Fitting an antibody Fv to an acidic patch on a stress responsive alpha/beta barrel protein

Carboxylates are costly to pull out of water, so a binder that covers them has to supply salt bridges or hydrogen bonds in return. That was the problem posed by this site on a stress responsive alpha/beta barrel protein from Actinomycetes, where an aspartate-rich loop lay beside helical surface of mixed polar and hydrophobic character. Nothing was measured at the bench: all structures and effects here came from structure prediction.

Target: MISHLAVFRWHDDVDPADVERLCAALATLPAQIPELASYRFGPDLGLRAGNADFGVLAQLPDAAAVATYLDHPAHQDVVRTFTSVMVAQRATVQFVSG

Starting Fv: VH: QVQLTESGPGLVAPSQSLSITCTVSGFSLTDYAMHWVRQPPGKGLEWLVVIYKKGKTYYNSALKSRLSISKDNSKSQVFLKMNSLQTDDTAMYYCARRLSSGYWGQGTTLTVSS VL: DIELTQSPATLSVTPGDSVSLSCRASQSVKRRLHWYQQKSHESPRLLIKYIDQLESGIPSRFSGSGSGTDFTLSINSVETEDFGMYFCQQGNSKQNTFGGGTKLEIK

Co-folded model of the target and the binder:
Amino acid sequence: MISHLAVFRWHDDVDPADVERLCAALATLPAQIPELASYRFGPDLGLRAGNADFGVLAQLPDAAAVATYLDHPAHQDVVRTFTSVMVAQRATVQFVSG
Amino acid sequence: QVQLTESGPGLVAPSQSLSITCTVSGFSLTDYAMHWVRQPPGKGLEWLVVIYKKGKTYYNSALKSRLSISKDNSKSQVFLKMNSLQTDDTAMYYCARRLSSGYWGQGTTLTVSS
Amino acid sequence: DIELTQSPATLSVTPGDSVSLSCRASQSVKRRLHWYQQKSHESPRLLIKYIDQLESGIPSRFSGSGSGTDFTLSINSVETEDFGMYFCQQGNSKQNTFGGGTKLEIK
């Protein structure tokens, strides 16, 4: 099992309504991308200073499934519509997980 | 419900200073950026300034020497100050939560005249 | 600073016509291009944000398209309540600009 983790910091002009719409769009992806074993995402809770603003955690069976997810038209539409205009800084990592 | 209401002096003499207040309800100024935009009679919209939720500000470069913006989060108020008023500053002045919500006040008219 | 040029300045149409309004930027604004409607004696109303995202409560006859420097607002089958001014607006964290507007009027 591979975990794909993405962490975002927003531009200053991103507001709660933008984040809500992004969450609604991300919520549609599991039905469209059956390779997703689990899919979790949400805004940072603000528990510590210095945290990023948002996280996405996708779990996939292998590297080919990671590529399928990242290149999937539905995922690319979410990126085009939302994260391309919202994200100021991005960090991503893929790691083996149980 | 989200509401934005501008209030100001209406009529001001040239060379004086303007102070306009935007009072908001239905949301917190700690969550949203606030803008000021003006519209001279019969003309288009001119963006003036933004104050972001954490207090950072950016100004229209042509006007920044005469403008300042501030806010009081606890009173839900945003303040616009403009110095050295000229007759061509005559306009409707709007506050807006524009970039992601589309909420605008009704505006307040400023007339700069002797 | 980025300039936005709207054309035509005035567009005269009959209700039921379909129309396209143009907005051209002096340099790329990427996806940060929005459209507003302003009727006589009213505040501006957001129609479309980020090129093609229809705002809640806006009729589906409005649509947006374009990329980079060239953008279009389309109205399919204009209704009598659609007459008024239309402004494009671009902005990033530091700078915002409105276009000069297109007046949509009854022929």

Binder residues are labelled VH or VL and numbered sequentially along each chain, without an antibody numbering scheme. Residues with no chain label belong to the target. Each design was built on and compared with the template, meaning the best design up to that point.

1. VH S100H in CDR-H3 was combined with VL D52H and VL E55Q in CDR-L2. Of the old residues, only VL Asp52 had a steady contact, a salt bridge to Arg80. My guess from the prediction is that the trio weakened binding, and it was dropped. No reliable pose emerged, so the loss could not be traced to one mutation.

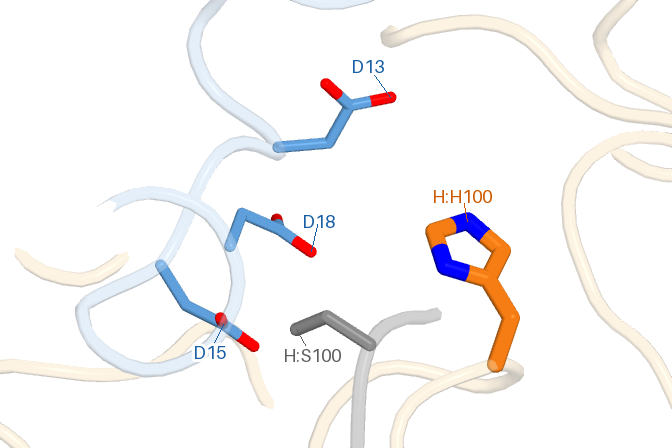
VH S100H overlaid on the template's pose near Asp13, Asp15 and Asp18, with the old side chain gray, the new one orange and target residues blue. In every panel, a dashed line is a polar contact in that particular model; the description keeps to bonds found in a majority of the models.

2. VL N96Y replaced a CDR-L3 asparagine that had no stable contact with the target. With it included, the binder was predicted to outbind the template, and it was carried forward. The tyrosine made no steady contact either. It may have supported the neighbouring loops, but the contacts did not explain the gain.

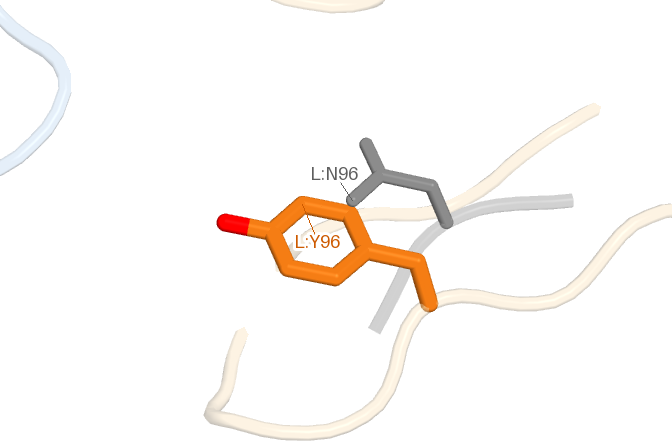
VL N96Y, with no target residue near enough to draw.

3. VH Y58S removed a CDR-H2 ring that sat clear of the target. This left predicted binding about unchanged, and the template stayed. Serine also made no contact, suggesting that the interface did not need bulk here.

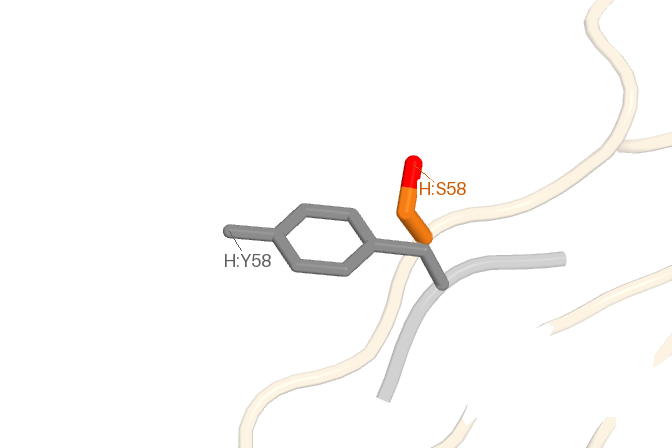
VH Y58S, with no target residue in drawing range.

4. VH L99G and VL K30G removed side chains from CDR-H3 and CDR-L1, neither in steady contact. Modelled affinity was roughly preserved, and the pair was not kept. VH Gly99 grazed Asp15, while VH Arg98 lost its salt bridge to that residue. New bridges, VL Lys49 to Asp18 and VL Glu55 to Arg21, may have offset the loss.

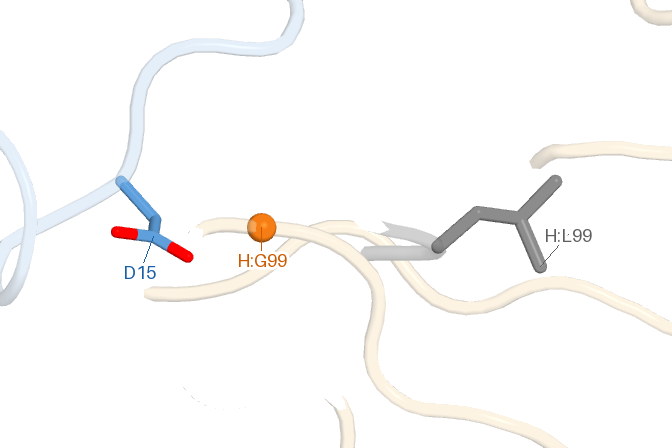
VH L99G beside Asp15, with the template overlaid on the variant's pose.

5. VH Y58S returned alongside VL I51A in CDR-L2 and VL G91S in CDR-L3. None of the old residues had a regular target partner. Binding was expected to increase, and all three joined the template. VL Ser91 brushed Asp13, and VL Lys94 gained a salt bridge to Asp12. The neutral result in design 3 pointed toward the VL mutations, though neither was tested alone.

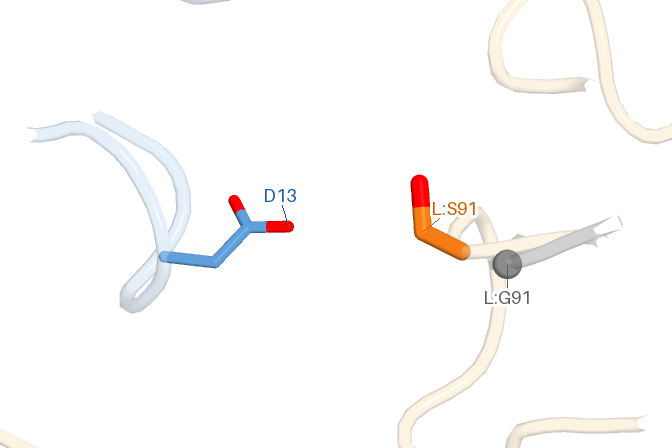
VL G91S beside Asp13.

6. VL R32N was paired with VL Q53L. VL Arg32 in CDR-L1 had packed against His11, formed a salt bridge with Asp13 and hydrogen-bonded to the Val85 backbone. VL Gln53 in CDR-L2 had hydrogen-bonded to the Thr81 backbone. Predicted binding got worse, and both were discarded. The asparagine only skimmed Val85, and the leucine rested against Thr81 with no side-chain donor. Losing polar contacts to both loop and helix probably mattered, in unknown shares.

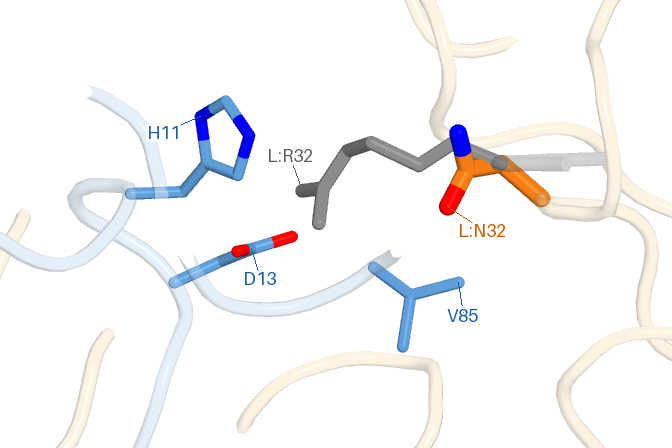
VL R32N with His11, Asp13 and Val85.

7. VH D31Y changed a CDR-H1 residue lying against Pro16, and VH K53R changed a CDR-H2 residue hydrogen-bonded to the Val14 backbone. My reading of the prediction is that the pair strengthened binding, and both were kept. The tyrosine still packed on Pro16, while the arginine only grazed Val14. Aromatic rings suit proline, and removing a negative charge near an acidic loop may have helped, but the two mutations were not separated.

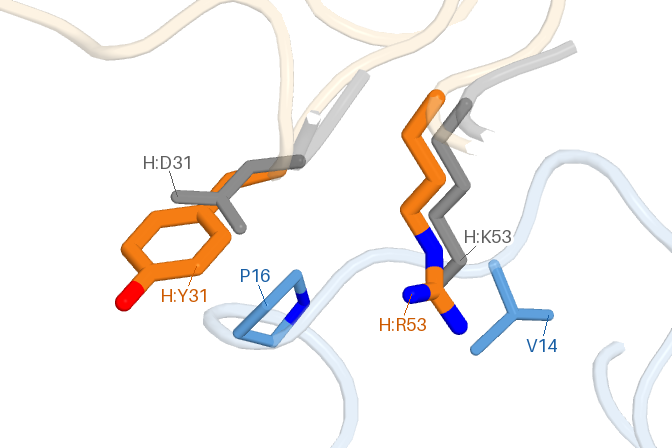
VH D31Y and VH K53R with Val14 and Pro16.

8. VL Y50R and VL Y96E replaced two tyrosines, the first packed against Val85 from CDR-L2 and the second just brushing Asp13. With both included, the binder was predicted to fall far short of the template, which stayed. VL Arg50 still met Val85 and, like VL Lys49, gained a bridge to Asp18. However, VL Arg31 lost its hydrogen bonds to the Arg80 backbone and Ser84. The new bridges apparently could not offset a looser hold on the helix, and a glutamate near Asp13 may have added repulsion.

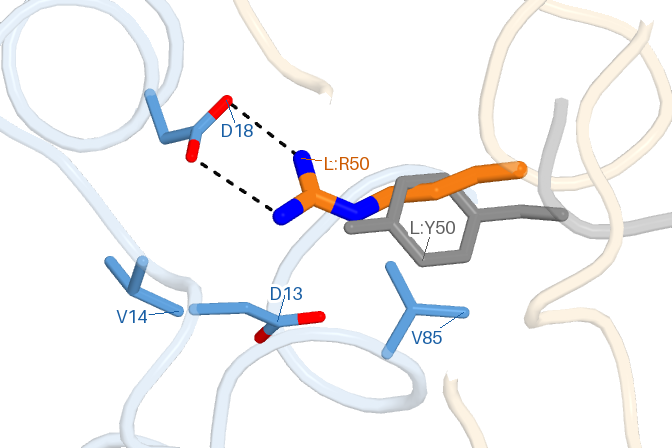
VL Y50R with Asp13, Val14, Asp18 and Val85.

9. VL D52S removed the carboxylate paired with Arg80. Computed binding was essentially unchanged, and the template kept its aspartate. Serine made no steady contact, so the bridge seemed to be worth little, as is common when charges can be solvated instead. Its loss alone was therefore an unlikely explanation for design 1.

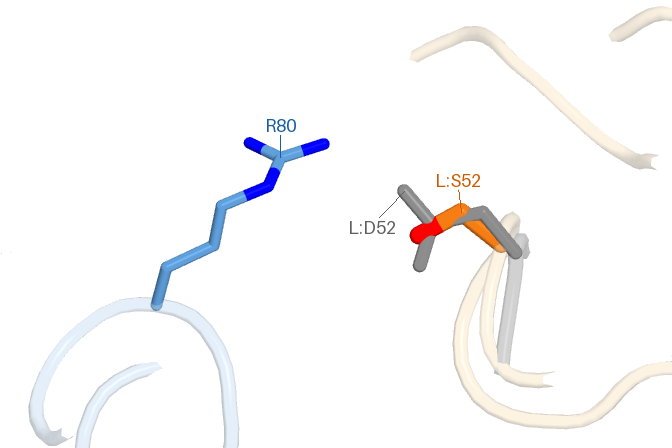
VL D52S beside Arg80.

10. VH Y31F took the hydroxyl off the ring against Pro16, and VL Y50K replaced the ring against Val85. Predicted affinity dropped sharply, and neither was kept. There was no dependable pose to inspect. I suspected the lysine as the more drastic change, though this pair could not establish that.

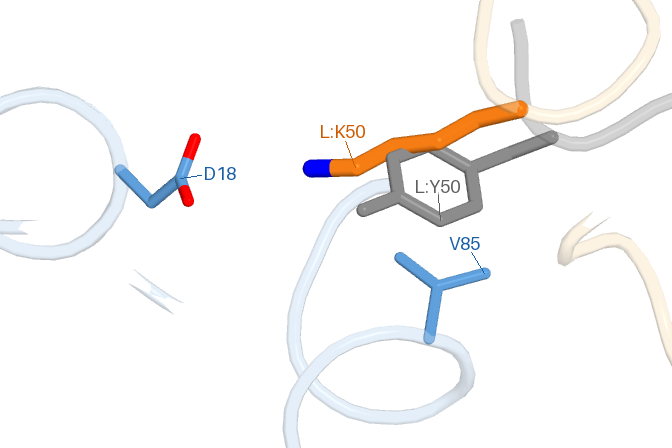
VL Y50K with Asp18 and Val85.

11. VH R98L replaced a CDR-H3 arginine that bridged to Asp15 and Asp18, packed on Asp13 and hydrogen-bonded to its backbone. Binding was expected to stay about level, so the template stood. Leucine kept none of those contacts, but VL Lys49 picked up Asp18. That compensation, plus the cost of desolvating the original charges, may explain why so well-connected a residue was replaceable.

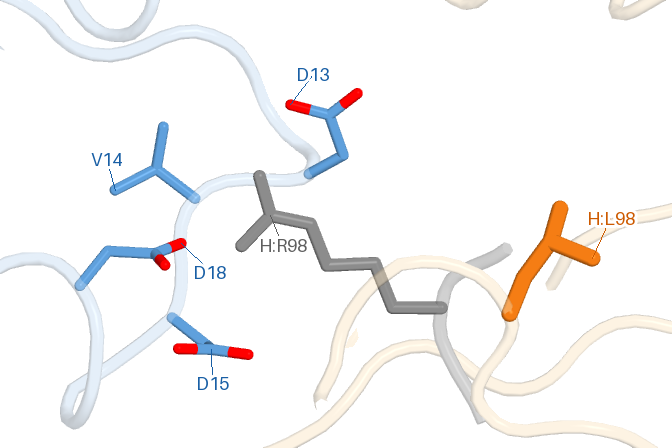
VH R98L with Asp13, Val14, Asp15 and Asp18.

12. VL Y50L, made alone, swapped the ring on Val85 for a branched aliphatic side chain. Predicted binding got far worse, and the mutation was dropped. The model found no convincing pose. Hydrophobicity alone was evidently insufficient, and the tyrosine's flat shape, reach or hydroxyl probably mattered. Its loss could also account for designs 8 and 10.

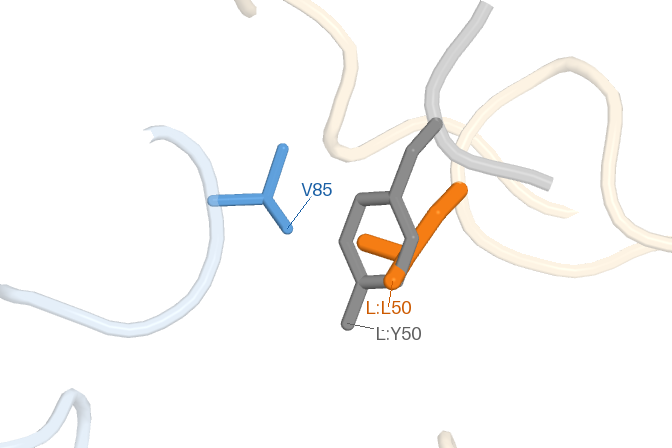
VL Y50L beside Val85.

13. VH Y52W, VH R53N and VL R32K came together. VH Tyr52 in CDR-H2 had packed on Asp12 and Asp13, VH Arg53 had grazed Val14, and VL Arg32 had linked His11, Asp13 and Val85. Going by the prediction, the set weakened binding severely, and it was discarded. No trustworthy pose resulted. Lysine lacks arginine's spread of hydrogen-bond donors and tryptophan could have crowded the loop, but both explanations were conjecture.

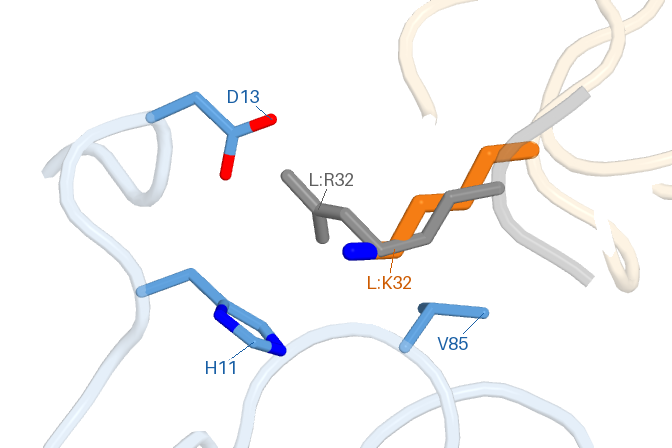
VL R32K with His11, Asp13 and Val85.

14. VH R98D reversed the charge facing Asp15 and Asp18. It came with VL R31Y in CDR-L1, where the arginine had packed on Arg80 and Val85 and hydrogen-bonded to Ser84 and the Arg80 backbone. This binder was predicted to underperform the template by a wide margin and was dropped. The pose changed: VL Tyr31 lay against Arg9 and hydrogen-bonded to the target's Asp53, while VH Asp98 had no steady partner. Charge repulsion, the lost helix contacts or both may have displaced the Fv.

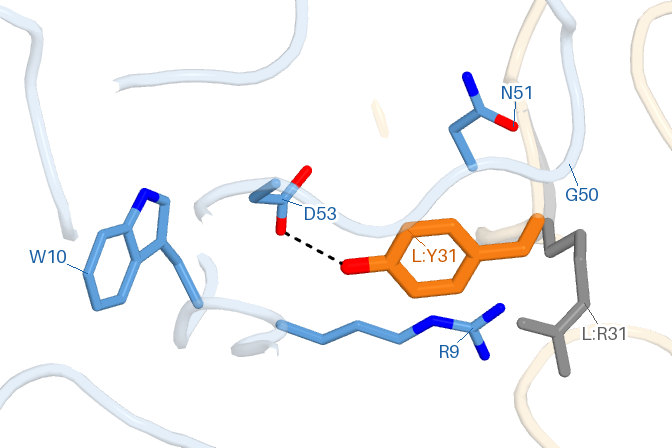
VL R31Y with Arg9, Trp10, Gly50, Asn51 and Asp53, the template overlaid on the variant's pose.

15. VL L33F in CDR-L1 and VL Q95E in CDR-L3 changed residues without steady target contacts. The pair strengthened predicted binding and entered the template. Neither new side chain engaged the target, but VH Lys56 now packed on Asp12 and VL Arg32 on Val85, while VL Lys94 lost its Asp12 bridge. A small repositioning of the loops seemed the likeliest cause.

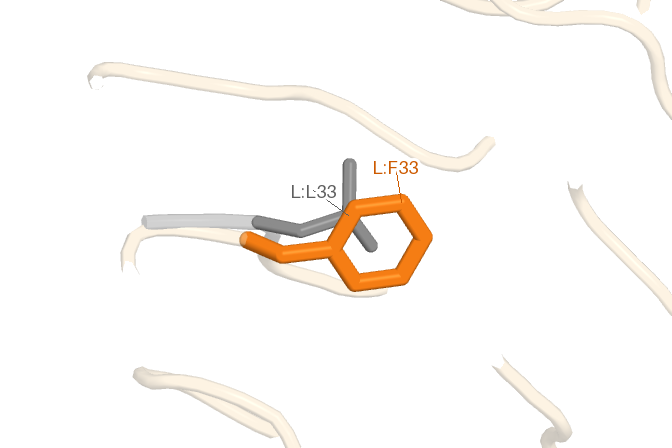
VL L33F, with no target residue close enough to show.

16. VH R98V was combined with VL Y50L, replacing the arginine that held Asp13, Asp15 and Asp18 and the ring against Val85. Modelled affinity fell steeply, and the template stayed. The valine only grazed Asp13 and Asp15, and VL Tyr96 gained a hydrogen bond to Asp13. VL Leu50 did pack on Val85, so simply touching it was apparently not enough. Designs 11 and 12 made the lost tyrosine the likelier cause.

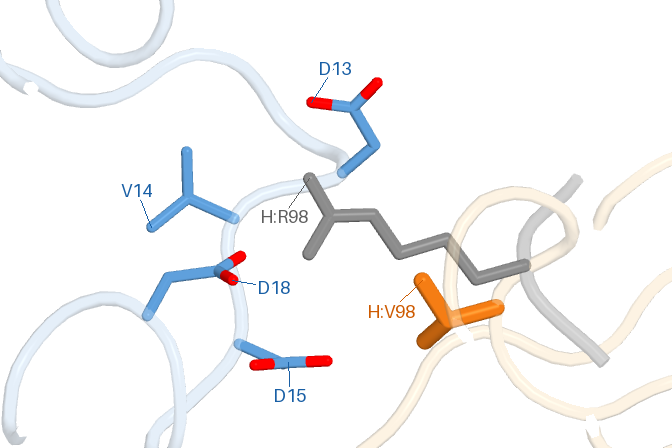
VH R98V with Asp13, Val14, Asp15 and Asp18.

The best overall was design 15, which carried VH D31Y, K53R and Y58S with VL L33F, I51A, G91S, Q95E and N96Y. Its predicted binding was far better than the starting Fv's, with moderate confidence in the modelled interface.

Final Fv: VH: QVQLTESGPGLVAPSQSLSITCTVSGFSLTYYAMHWVRQPPGKGLEWLVVIYRKGKTSYNSALKSRLSISKDNSKSQVFLKMNSLQTDDTAMYYCARRLSSGYWGQGTTLTVSS VL: DIELTQSPATLSVTPGDSVSLSCRASQSVKRRFHWYQQKSHESPRLLIKYADQLESGIPSRFSGSGSGTDFTLSINSVETEDFGMYFCQQSNSKEYTFGGGTKLEIK

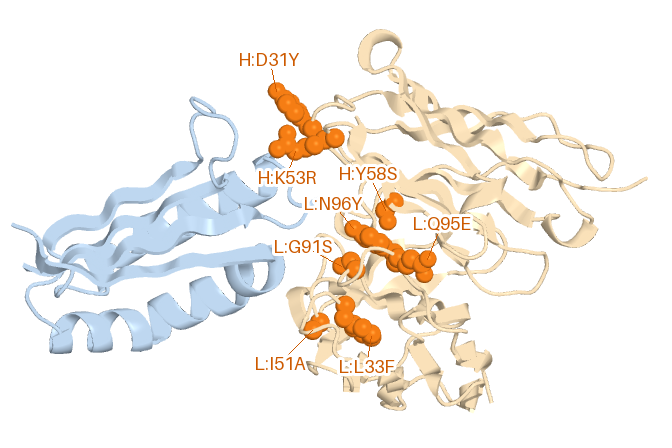
The final complex, with the target pale blue, the binder pale orange and side chains that differ from the start as orange spheres.

The predictions favored a binder that held both the acidic loop and the helix around Val85. The clearest preference was for tyrosine at VL 50, since every design with leucine, lysine or arginine there fared far worse. Arginines at VL 31 and VL 32 also looked worth keeping, the first bonding to Arg80 and Ser84 and the second spanning Asp13 and Val85. The same went for VH Tyr52 against Asp12 and Asp13, and VL Gln53 as a donor to Thr81, although these four were only changed alongside other mutations.

Around the acidic loop, the favored design placed VH Lys56 at Asp12 and VH Arg98 at Asp15 and Asp18. Yet individual salt bridges could be expendable, as VH Arg98 and VL Asp52 each were. Designs that put new carboxylates close to the target's aspartates, at VH 98 or VL 96, fared badly, though with other mutations present. The predictions favored leaving the aromatic and backbone contacts intact and seeking gains at the rim and in the residues supporting the loops.